Designing a nanobody against a CHC2-type zinc finger protein

The target is a CHC2-type zinc finger domain-containing protein from Anaerobutyricum hallii, possibly just one domain of it. The binder is a 121-residue nanobody.

Target sequence: MLLFNDEDKRELLEEVSIYNVCDFLGIEYQNAGCRKSILCPDHLNHNDQHYGSCFIYENTNTAHCFVCNKSFDTIDLLRLNGYGYYDALCQLANLSGSLSRFEKQPDKNNFGYPT

Starting nanobody: QVQLVESGGGLVQAGGSLRLSCAASGFTLDDYDVAWYRQAPGKEREWVAAISAFGDSSRYADSVKGRFTISRDNAKNTVYLQMNSLKPEDTAVYYCNVFYPLPGGSTIDYWGQGTQVTVSA

Structure prediction before any mutation:
């Protein structure tokens, strides 16, 4: 059973590159000067047809859409693509290549489950 | 204190030009992307243009493409919006926005007070 405390979540957000998540989800990224651009992932609010309004910020592992004025982390990308929050964390853990770090057996007297 | 000050607004006739400035103080613009937004009376604020931290990527809303040019002068800690072929529909308060995305999907952002642009027919 995979369990995530606050430290585990911070580590996953730092360790799993937004490019790896894009590759997994089939999100194309294209050169747009010094940054890569994606189509805005929030399709319900922005029917984006052109690269160059949503950019990847490698130093914070996020994307930002200027039209929506919204930023997206790797969990946000997964959730916008049909993942629940726990399933998004599990997928990040899988992409990290280090699932065993999060494999925890709750004992019967002390049960933890991330939300 | 971190501050953004827009200037260069005013009254201009249709077909005219204005250059807006956004000067930063209390921090340097070098590592930040900068955007212009505008808000007309009774309308929601809308994105106009953006320029990357390195100045080599500029993007524009469709309504201003070909007429407006965003540029930056890091030595003066200032971003410009050159507005040509102005139309009455460009009448709005123009805001400069500097933002820094944070891990976790939130942003720290700064807004100026705005500068009024009025385009008469």
């Amino acid at each position: 059973m995979l369990l995530f405390n606050d430290e585990d979540k911070r580590e996953l957000l730092e360790e799993v590159s937004i490019y790896n998540v894009c590759d997994f989800l089939g999100i194309e990224y294209q050169n747009a000067g010094c940054r890569k651009s994606i189509l805005c992932p929030d399709h319900l609010n922005h029917n984006d047809q052109h690269y160059g309004s949503c950019f990847i910020y490698e130093n914070t592992n996020t994307a930002h859409c200027f039209v929506c004025n919204k930023s997206f982390d790797t969990i946000d990308l997964l959730r916008l693509n049909g993942y629940g929050y726990y399933d998004a964390l599990c997928q990040l853990a899988n992409l990290s290549g280090s699932l065993s770090r999060f494999e925890k057996q709750p004992d019967k007297n002390n049960f933890g489950y991330p939300t | 204190q971190v501050q953004l000050v827009e200037s260069g607004g005013g009254l201009v006739q249709a077909g005219g030009s204005l250059r807006l400035s956004c000067a930063a103080s209390g921090f340097t613009l070098d590592d930040y992307d900068v955007a212009w937004y505008r808000q007309a009376p009774g309308k929601e604020r809308e994105w106009v243009a953006a320029i990357s931290a390195f100045g080599d990527s500029s993007r524009y809303a469709d309504s201003v493409k070909g007429r407006f040019t965003i540029s930056r002068d890091n030595a003066k800690n200032t971003v410009y919006l050159q507005m040509n072929s102005l139309k009455p529909e460009d009448t709005a308060v123009y805001y400069c926005n500097v933002f820094y995305p944070l891990p976790g999907g939130s942003t720290i952002d700064y807004w100026g007070q705005g500068t009024q642009v009025t385009v008469s027919a």

The site on the target combines strand residues, including R35, F55, Y57, H64, N69 and S71, with loop residues, including G33, C34, G52, N59, T60, F66 and V67. Numbering is sequential along each chain, with no antibody scheme applied. All structures and outcomes here come from calculation, and none has been measured in the laboratory.

At the start, binder D33 in CDR1 forms a salt bridge with target R35 and a hydrogen bond to target Y57. Binder A35, W47, A50 and F99 gather around target F66, while CDR2 lies near target C34 and CDR3 reaches target N59 and T60. Every mutation is in the binder, and each variant is compared with the baseline, the best design up to that point.

1. P101A, in CDR3, leaves predicted affinity about level. The proline rests against target Y57, but the alanine variant cannot be placed reliably on the target, so its contacts are unknown. The starting design remains the baseline.

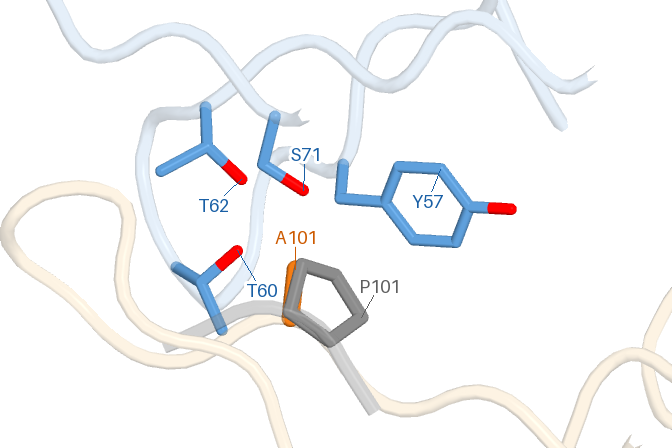
P101A is shown with target Y57, T60, T62 and S71, with the old side chain in gray, the new one in orange and target residues in blue. These views use one predicted model apiece and draw its polar contacts as dashes; the text follows the consensus of the predictions, so the two can differ.

2. P101Y is disfavored by the calculation and is not kept. A large aromatic side chain replaces the compact ring beside target Y57. Crowding is a possible cause, but the model again finds no dependable binding arrangement to inspect.

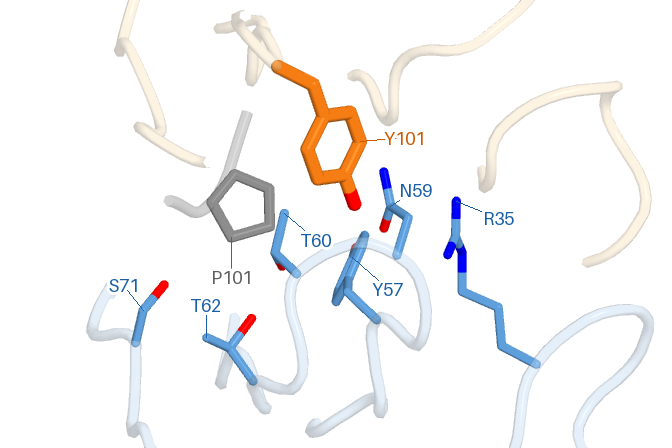
P101Y is laid onto the baseline pose near target Y57, N59 and T60.

3. With D56T, in CDR2, predicted affinity rises sharply. The aspartate packs against target C34, whereas the threonine only grazes target G33 and C34. The nanobody shifts: binder D33 gains packing with target R35 and F55, binder Y37 gains it with target F66, and binder Y100 leaves target T60. Removing a charge beside an uncharged loop may permit a better overall fit. This variant becomes the baseline.

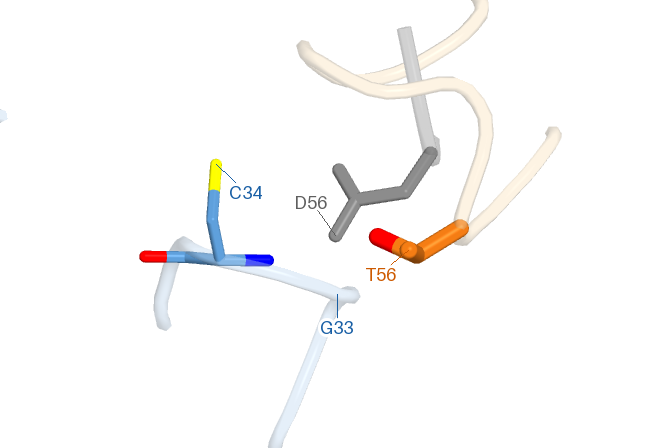
D56T is shown beside target G33 and C34.

4. P101A, now on the T56 background, is predicted to be very harmful and is dropped. Like proline, alanine touches target Y57 and T60 and makes a backbone hydrogen bond to target N59. Only the packing of binder Y100 against target N59 disappears, which hardly explains so large an effect. Proline restricts the backbone and may hold CDR3 in a shape that matters more since the shift. Notice that the same mutation can fare differently on different baselines.

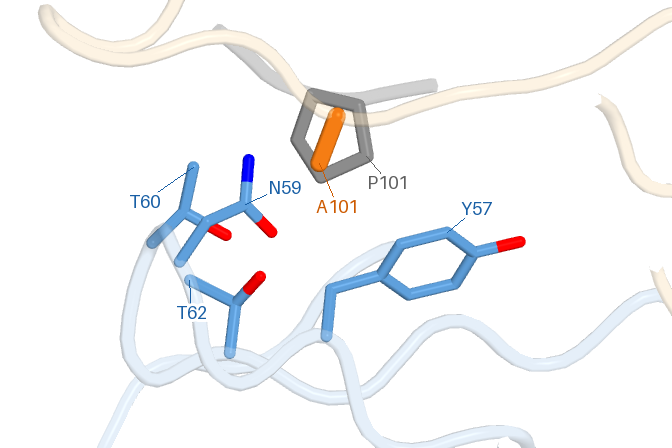
P101A is shown with target Y57, N59, T60 and T62.

5. L102P, in CDR3, lowers predicted affinity. Both residues merely brush target N59 and T60. Binder P103 gains contact with target N59, but binder Y100 loses its packing there, and binder D33 loses packing with target R35. The effect seems to pass through the loop's shape, and leucine stays.

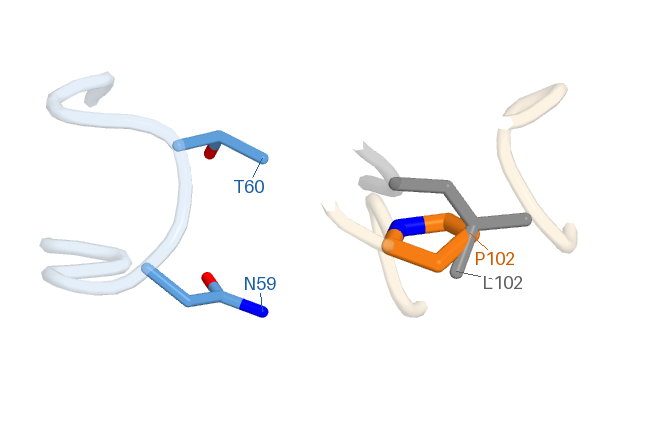
L102P is shown near target N59 and T60.

6. S52L+S57G+F99Y is favored by the calculation. In CDR2, leucine packs against target A32 and F55, which serine scarcely reaches, while glycine gives up the contact of binder S57 with target A32. In CDR3, tyrosine preserves the phenylalanine's packing with target Y57, H64 and F66, and its hydroxyl adds a hydrogen bond to target S71. Binder T56 also gains target G33, while binder D33 loses target F55. Better nonpolar packing and the extra hydrogen bond are both plausible benefits, but no mutation can be credited alone. All three enter the baseline.

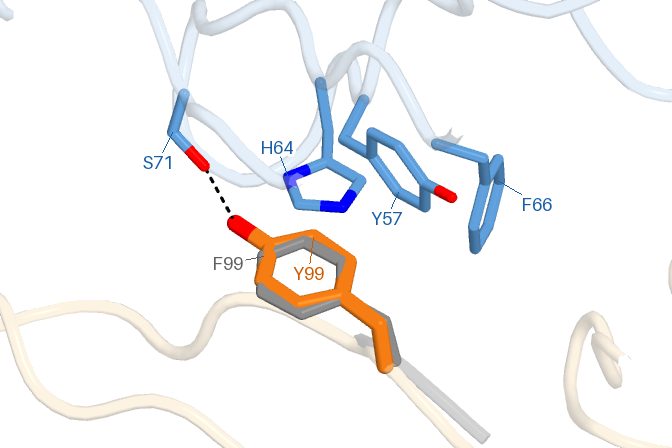
F99Y is shown with target Y57, H64, F66 and S71.

7. The calculation disfavors L102A, so the baseline stands. Alanine, like leucine, sits at the fringe of target N59 and T60, and the one lost contact is in CDR2, between binder F54 and target C34. The local contacts offer no explanation. Since both alanine and proline do worse, leucine may support the loop itself.

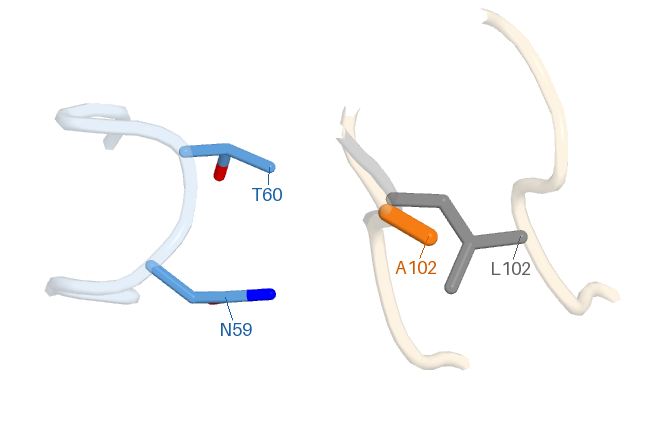
L102A is shown near target N59 and T60.

8. Y99I is predicted to be harmful. Isoleucine still meets target H64 and F66 but loses both the packing with target Y57 and the hydrogen bond to target S71. The nanobody moves, bringing binder D33 and A50 against target F66 while loosening contacts with target A32, C34 and R35. A short, branched side chain apparently cannot span this aromatic patch, and tyrosine is retained.

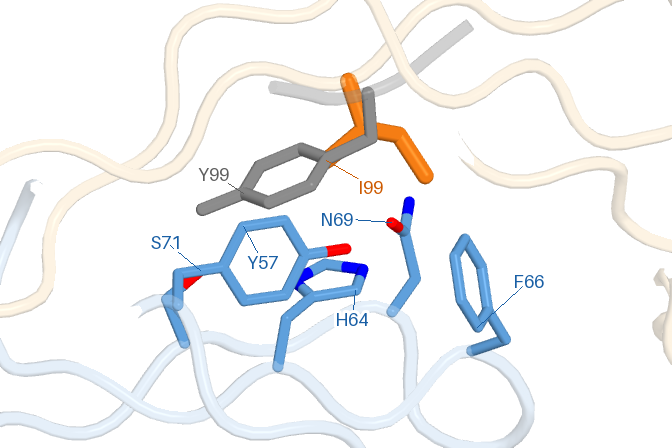
Y99I is shown with target Y57, H64, F66, N69 and S71.

9. For D33W+Y99A+Y100N, predicted affinity falls steeply. The mutations remove the acid that pairs with target R35, the ring lying against target Y57, H64 and F66, and the tyrosine that packs with target Y57 and hydrogen-bonds to target N59. No trustworthy pose emerges, and the damage cannot be divided among the three. None is kept.

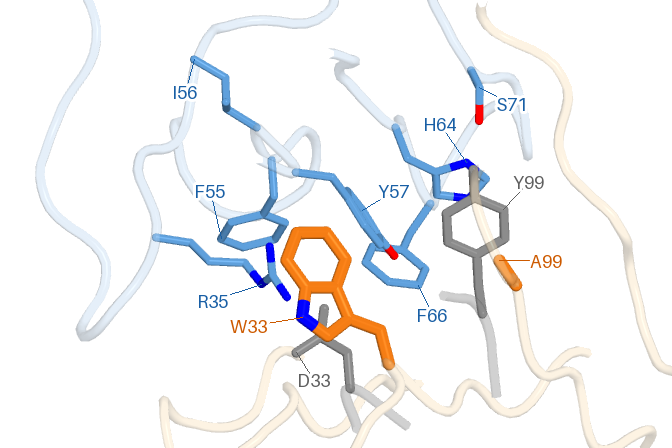
D33W and Y99A are shown with target R35, F55, Y57, H64, F66 and S71.

10. L52Y+Y99F+P101L is strongly disfavored by the calculation and is set aside. It enlarges the side chain facing target A32 and F55, removes the hydroxyl that reaches target S71, and replaces the proline against target Y57 and T60. The variant's placement is too uncertain to reveal new contacts. Phenylalanine occupies position 99 in earlier baselines, which suggests that the other two mutations matter more, though this variant cannot establish that.

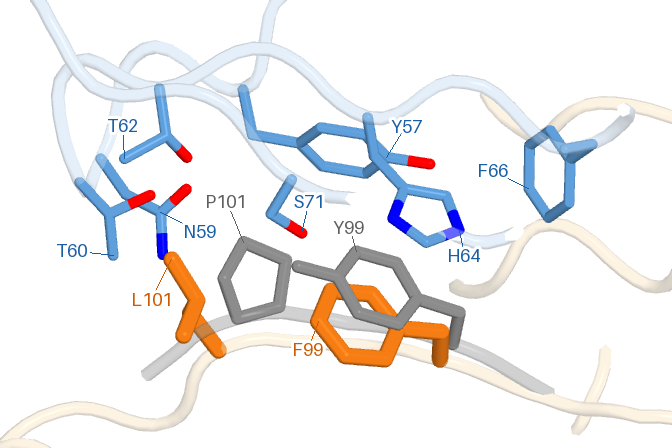
P101L and Y99F are laid onto the baseline pose near target Y57, T60, H64, F66 and S71.

11. D33F, in CDR1, brings a large fall in predicted affinity. Phenylalanine finds packing with target F55 and F66 but can form neither the salt bridge to target R35 nor the hydrogen bond to target Y57. Binder A35 also loses target F66, and binder W47 loses target S53. Even among aromatic neighbors, a ring seems a poor exchange for a well-paired carboxylate. Aspartate stays.

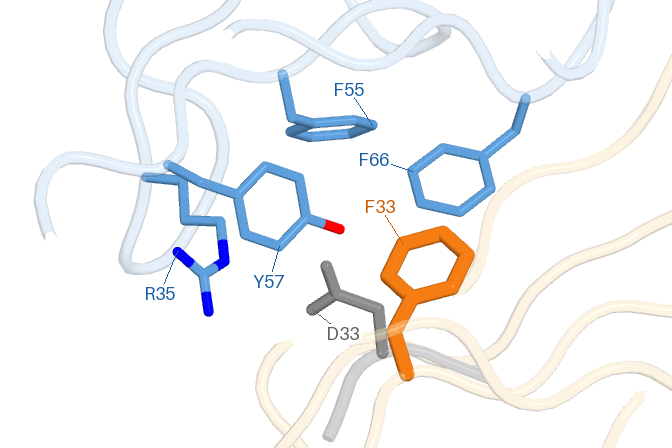
D33F is shown with target R35, F55, Y57 and F66.

12. A35R+A53V+T56I is predicted to be harmless, with no clear gain. In CDR1, the new arginine keeps contact with target F66 and adds a hydrogen bond to target H64. In CDR2, valine remains peripheral, while isoleucine packs against target A32 and R35, giving up threonine's contact with target G33 and its hydrogen bond to the backbone of target C34. Elsewhere, packing grows around target F66 and N69, but binder D33 loses its hydrogen bond to target Y57. Gains and losses may cancel, and the baseline is unchanged.

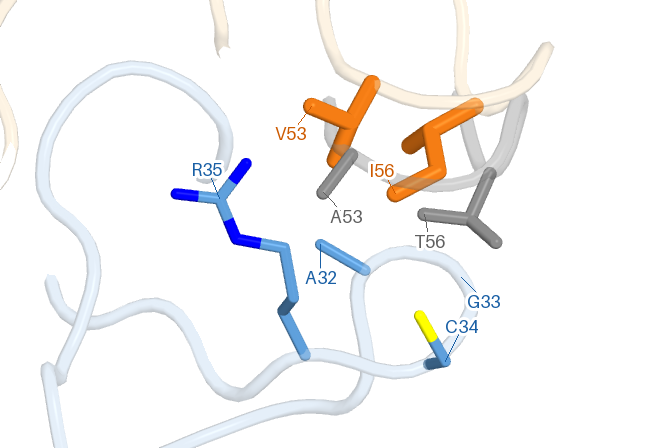
T56I and A53V are shown with target A32, G33, C34 and R35.

13. With A35G+N97Q+P101S, predicted affinity falls. Glycine loses alanine's contact with target F66. In CDR3, glutamine reaches target N69 with a hydrogen bond, whereas asparagine only skims target F66. Serine keeps proline's packing but trades the backbone hydrogen bond to target N59 for bonds to target T60 and T62. CDR2 also loses contacts with target A32 and C34. The added hydrogen bonds may not repay the lost packing and rigidity, although the individual effects are unresolved. The set is discarded.

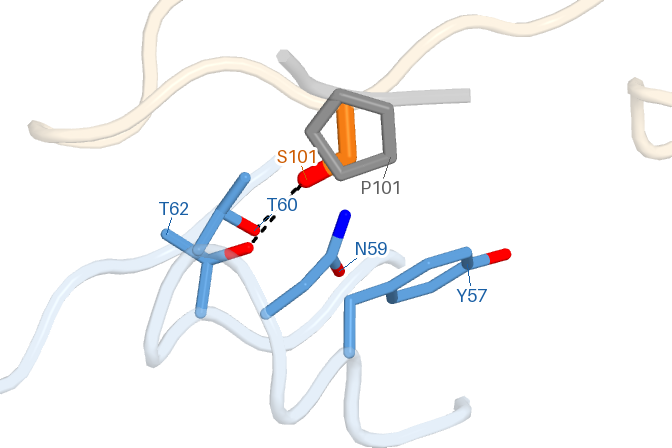
P101S is shown with target Y57, N59, T60 and T62.

14. P101R is predicted to be very harmful and is not adopted. Arginine touches target T60 but loses the packing with target Y57 and the backbone hydrogen bond to target N59. Binder D33 settles against target Y57 and F66, while packing with target A32, C34 and R35 is lost. A long, flexible side chain probably cannot reproduce proline's close fit or its hold on the loop.

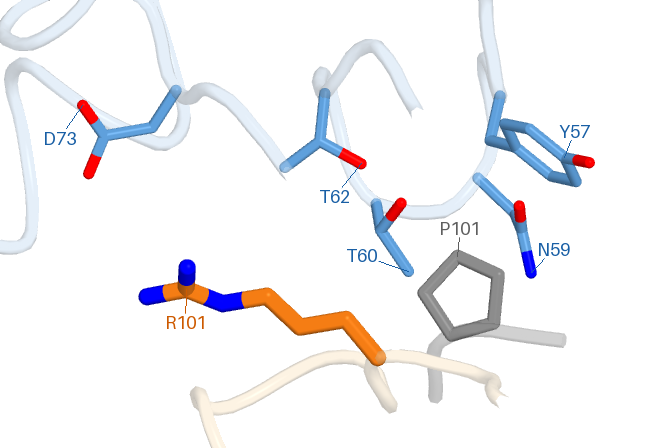
P101R is shown with target Y57, N59, T60, T62 and D73.

15. V34A, in CDR1, raises predicted affinity. Neither residue makes a lasting contact with the target. New packing appears between binder D33 and target Y57, binder A50 and target F66, and binder L52 and target C34. Binder D33 loses packing with target R35 but keeps the salt bridge, and binder F54 leaves target C34. The benefit is presumably indirect, with a smaller side chain letting nearby residues settle differently. A34 joins the baseline.

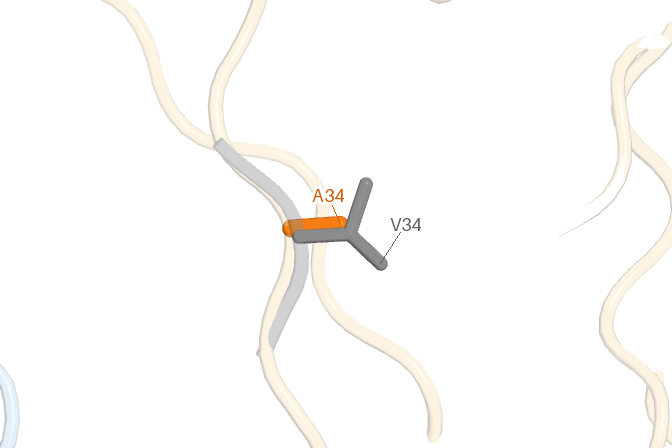
V34A is shown with no target residue close enough to be drawn.

16. The calculation strongly disfavors D31F+L52F+T56P. In CDR1, phenylalanine makes no stable contact where aspartate lightly touches target R35. At position 52, the ring keeps target C34, R35 and F55 but loses target A32. Proline at 56 withdraws from target G33 and C34 and loses the hydrogen bond to the latter's backbone. Binder R59 also loses its bond to the backbone of target G52, though binder Y99 gains one to target H64. A disturbed CDR2 fit is a reasonable guess, but no single cause is isolated. None of the three is carried forward.

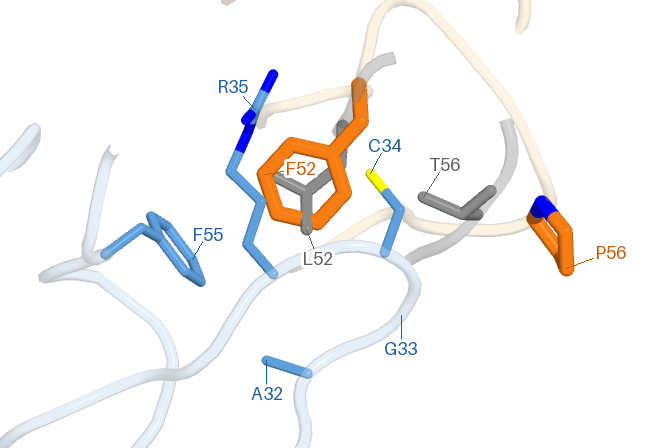
L52F and T56P are shown with target A32, G33, C34, R35 and F55.

17. P101L makes predicted affinity fall sharply. Like arginine, leucine keeps only target T60, losing target Y57 and the backbone hydrogen bond to target N59. Neighboring binder Y100 loses packing with target R35, Y57 and N59, while binder D109 gains a hydrogen bond to target N69. Nonpolar character alone seems insufficient, and proline may be positioning its neighbor too. The baseline keeps P101.

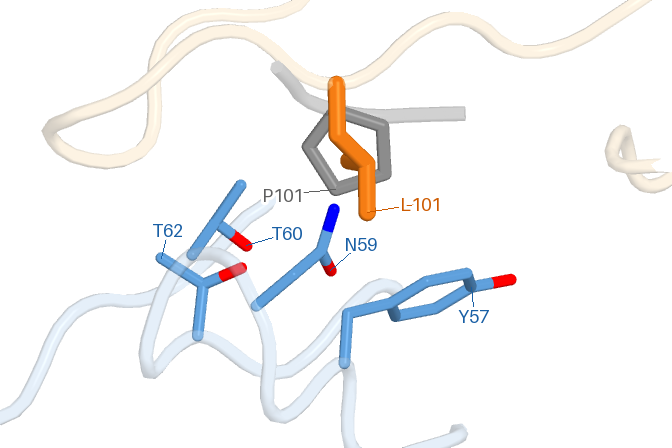
P101L is shown with target Y57, N59, T60 and T62.

18. L52W is strongly disfavored by the calculation. Tryptophan keeps target C34, R35 and F55, reaches target F66, and replaces packing against target A32 with a hydrogen bond to its backbone. However, binder T56 and R59 lose their hydrogen bonds to the backbones of target C34 and G52. The bulky ring probably makes its own contacts by displacing its neighbors, an idea consistent with the tyrosine and phenylalanine combinations. Leucine remains.

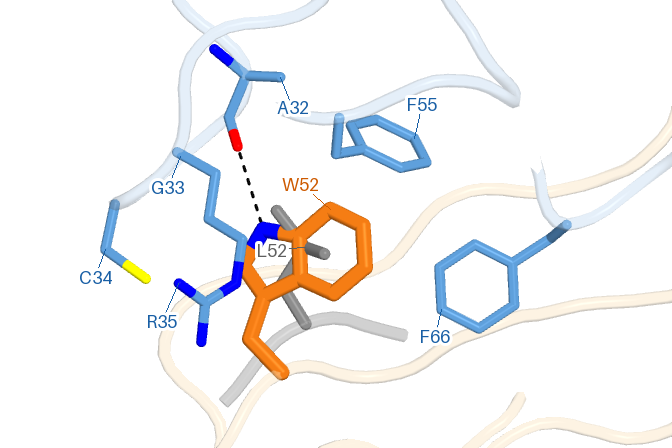
L52W is shown with target A32, G33, C34, R35, F55 and F66.

19. D33Y is predicted to be very harmful, and the baseline holds. Aspartate pairs with target R35 and both touches and hydrogen-bonds to target Y57, whereas the tyrosine variant yields no reliable pose. As with phenylalanine, lost charge and added bulk are the likely problems, and a hydroxyl does not appear to compensate.

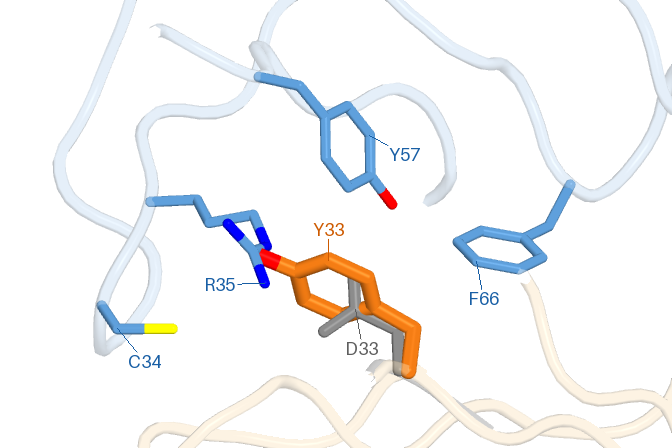
D33Y is laid onto the baseline pose near target C34, R35, Y57 and F66.

The best design overall is variant 15, carrying V34A+S52L+D56T+S57G+F99Y. Its predicted affinity is far above that of the start, and its interface is modelled with confidence.

Final nanobody: QVQLVESGGGLVQAGGSLRLSCAASGFTLDDYDAAWYRQAPGKEREWVAAILAFGTGSRYADSVKGRFTISRDNAKNTVYLQMNSLKPEDTAVYYCNVYYPLPGGSTIDYWGQGTQVTVSA

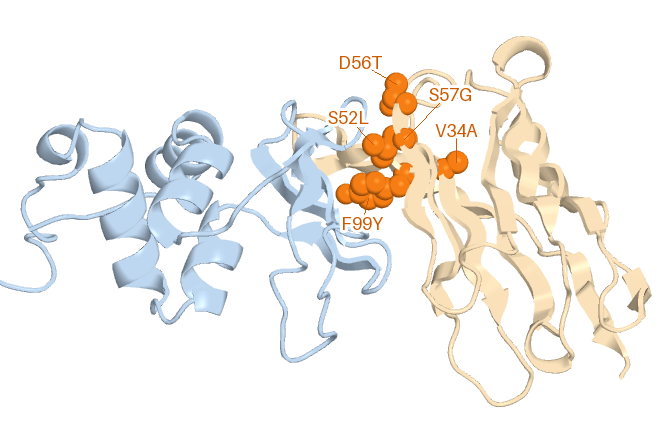
The final complex is shown with the target in pale blue, the binder in pale orange and the side chains that differ from the start as orange spheres.

For this target, the predictions favor a small acid at binder position 33, paired with target R35 and Y57. In CDR3 they favor tyrosine at 99, spanning target Y57, H64 and F66 and reaching target S71, and proline at 101 against target Y57 and T60. Binder Y100 adds packing and a hydrogen bond to target N59, though it is never changed alone. Binder A35, Y37, W47 and A50 enclose target F66.

In CDR2, the calculation prefers a medium-sized aliphatic residue at 52 and an uncharged threonine at 56, with binder T56 and R59 hydrogen-bonding to the target's backbone. Alanine at 34 and leucine at 102 are also preferred, despite little or no direct contact. The predictions argue against aromatic rings at 33 or 52, aspartate at 56, losing the ring at 99, and replacing the proline at 101, especially where a new contact comes at the cost of those its neighbors already make.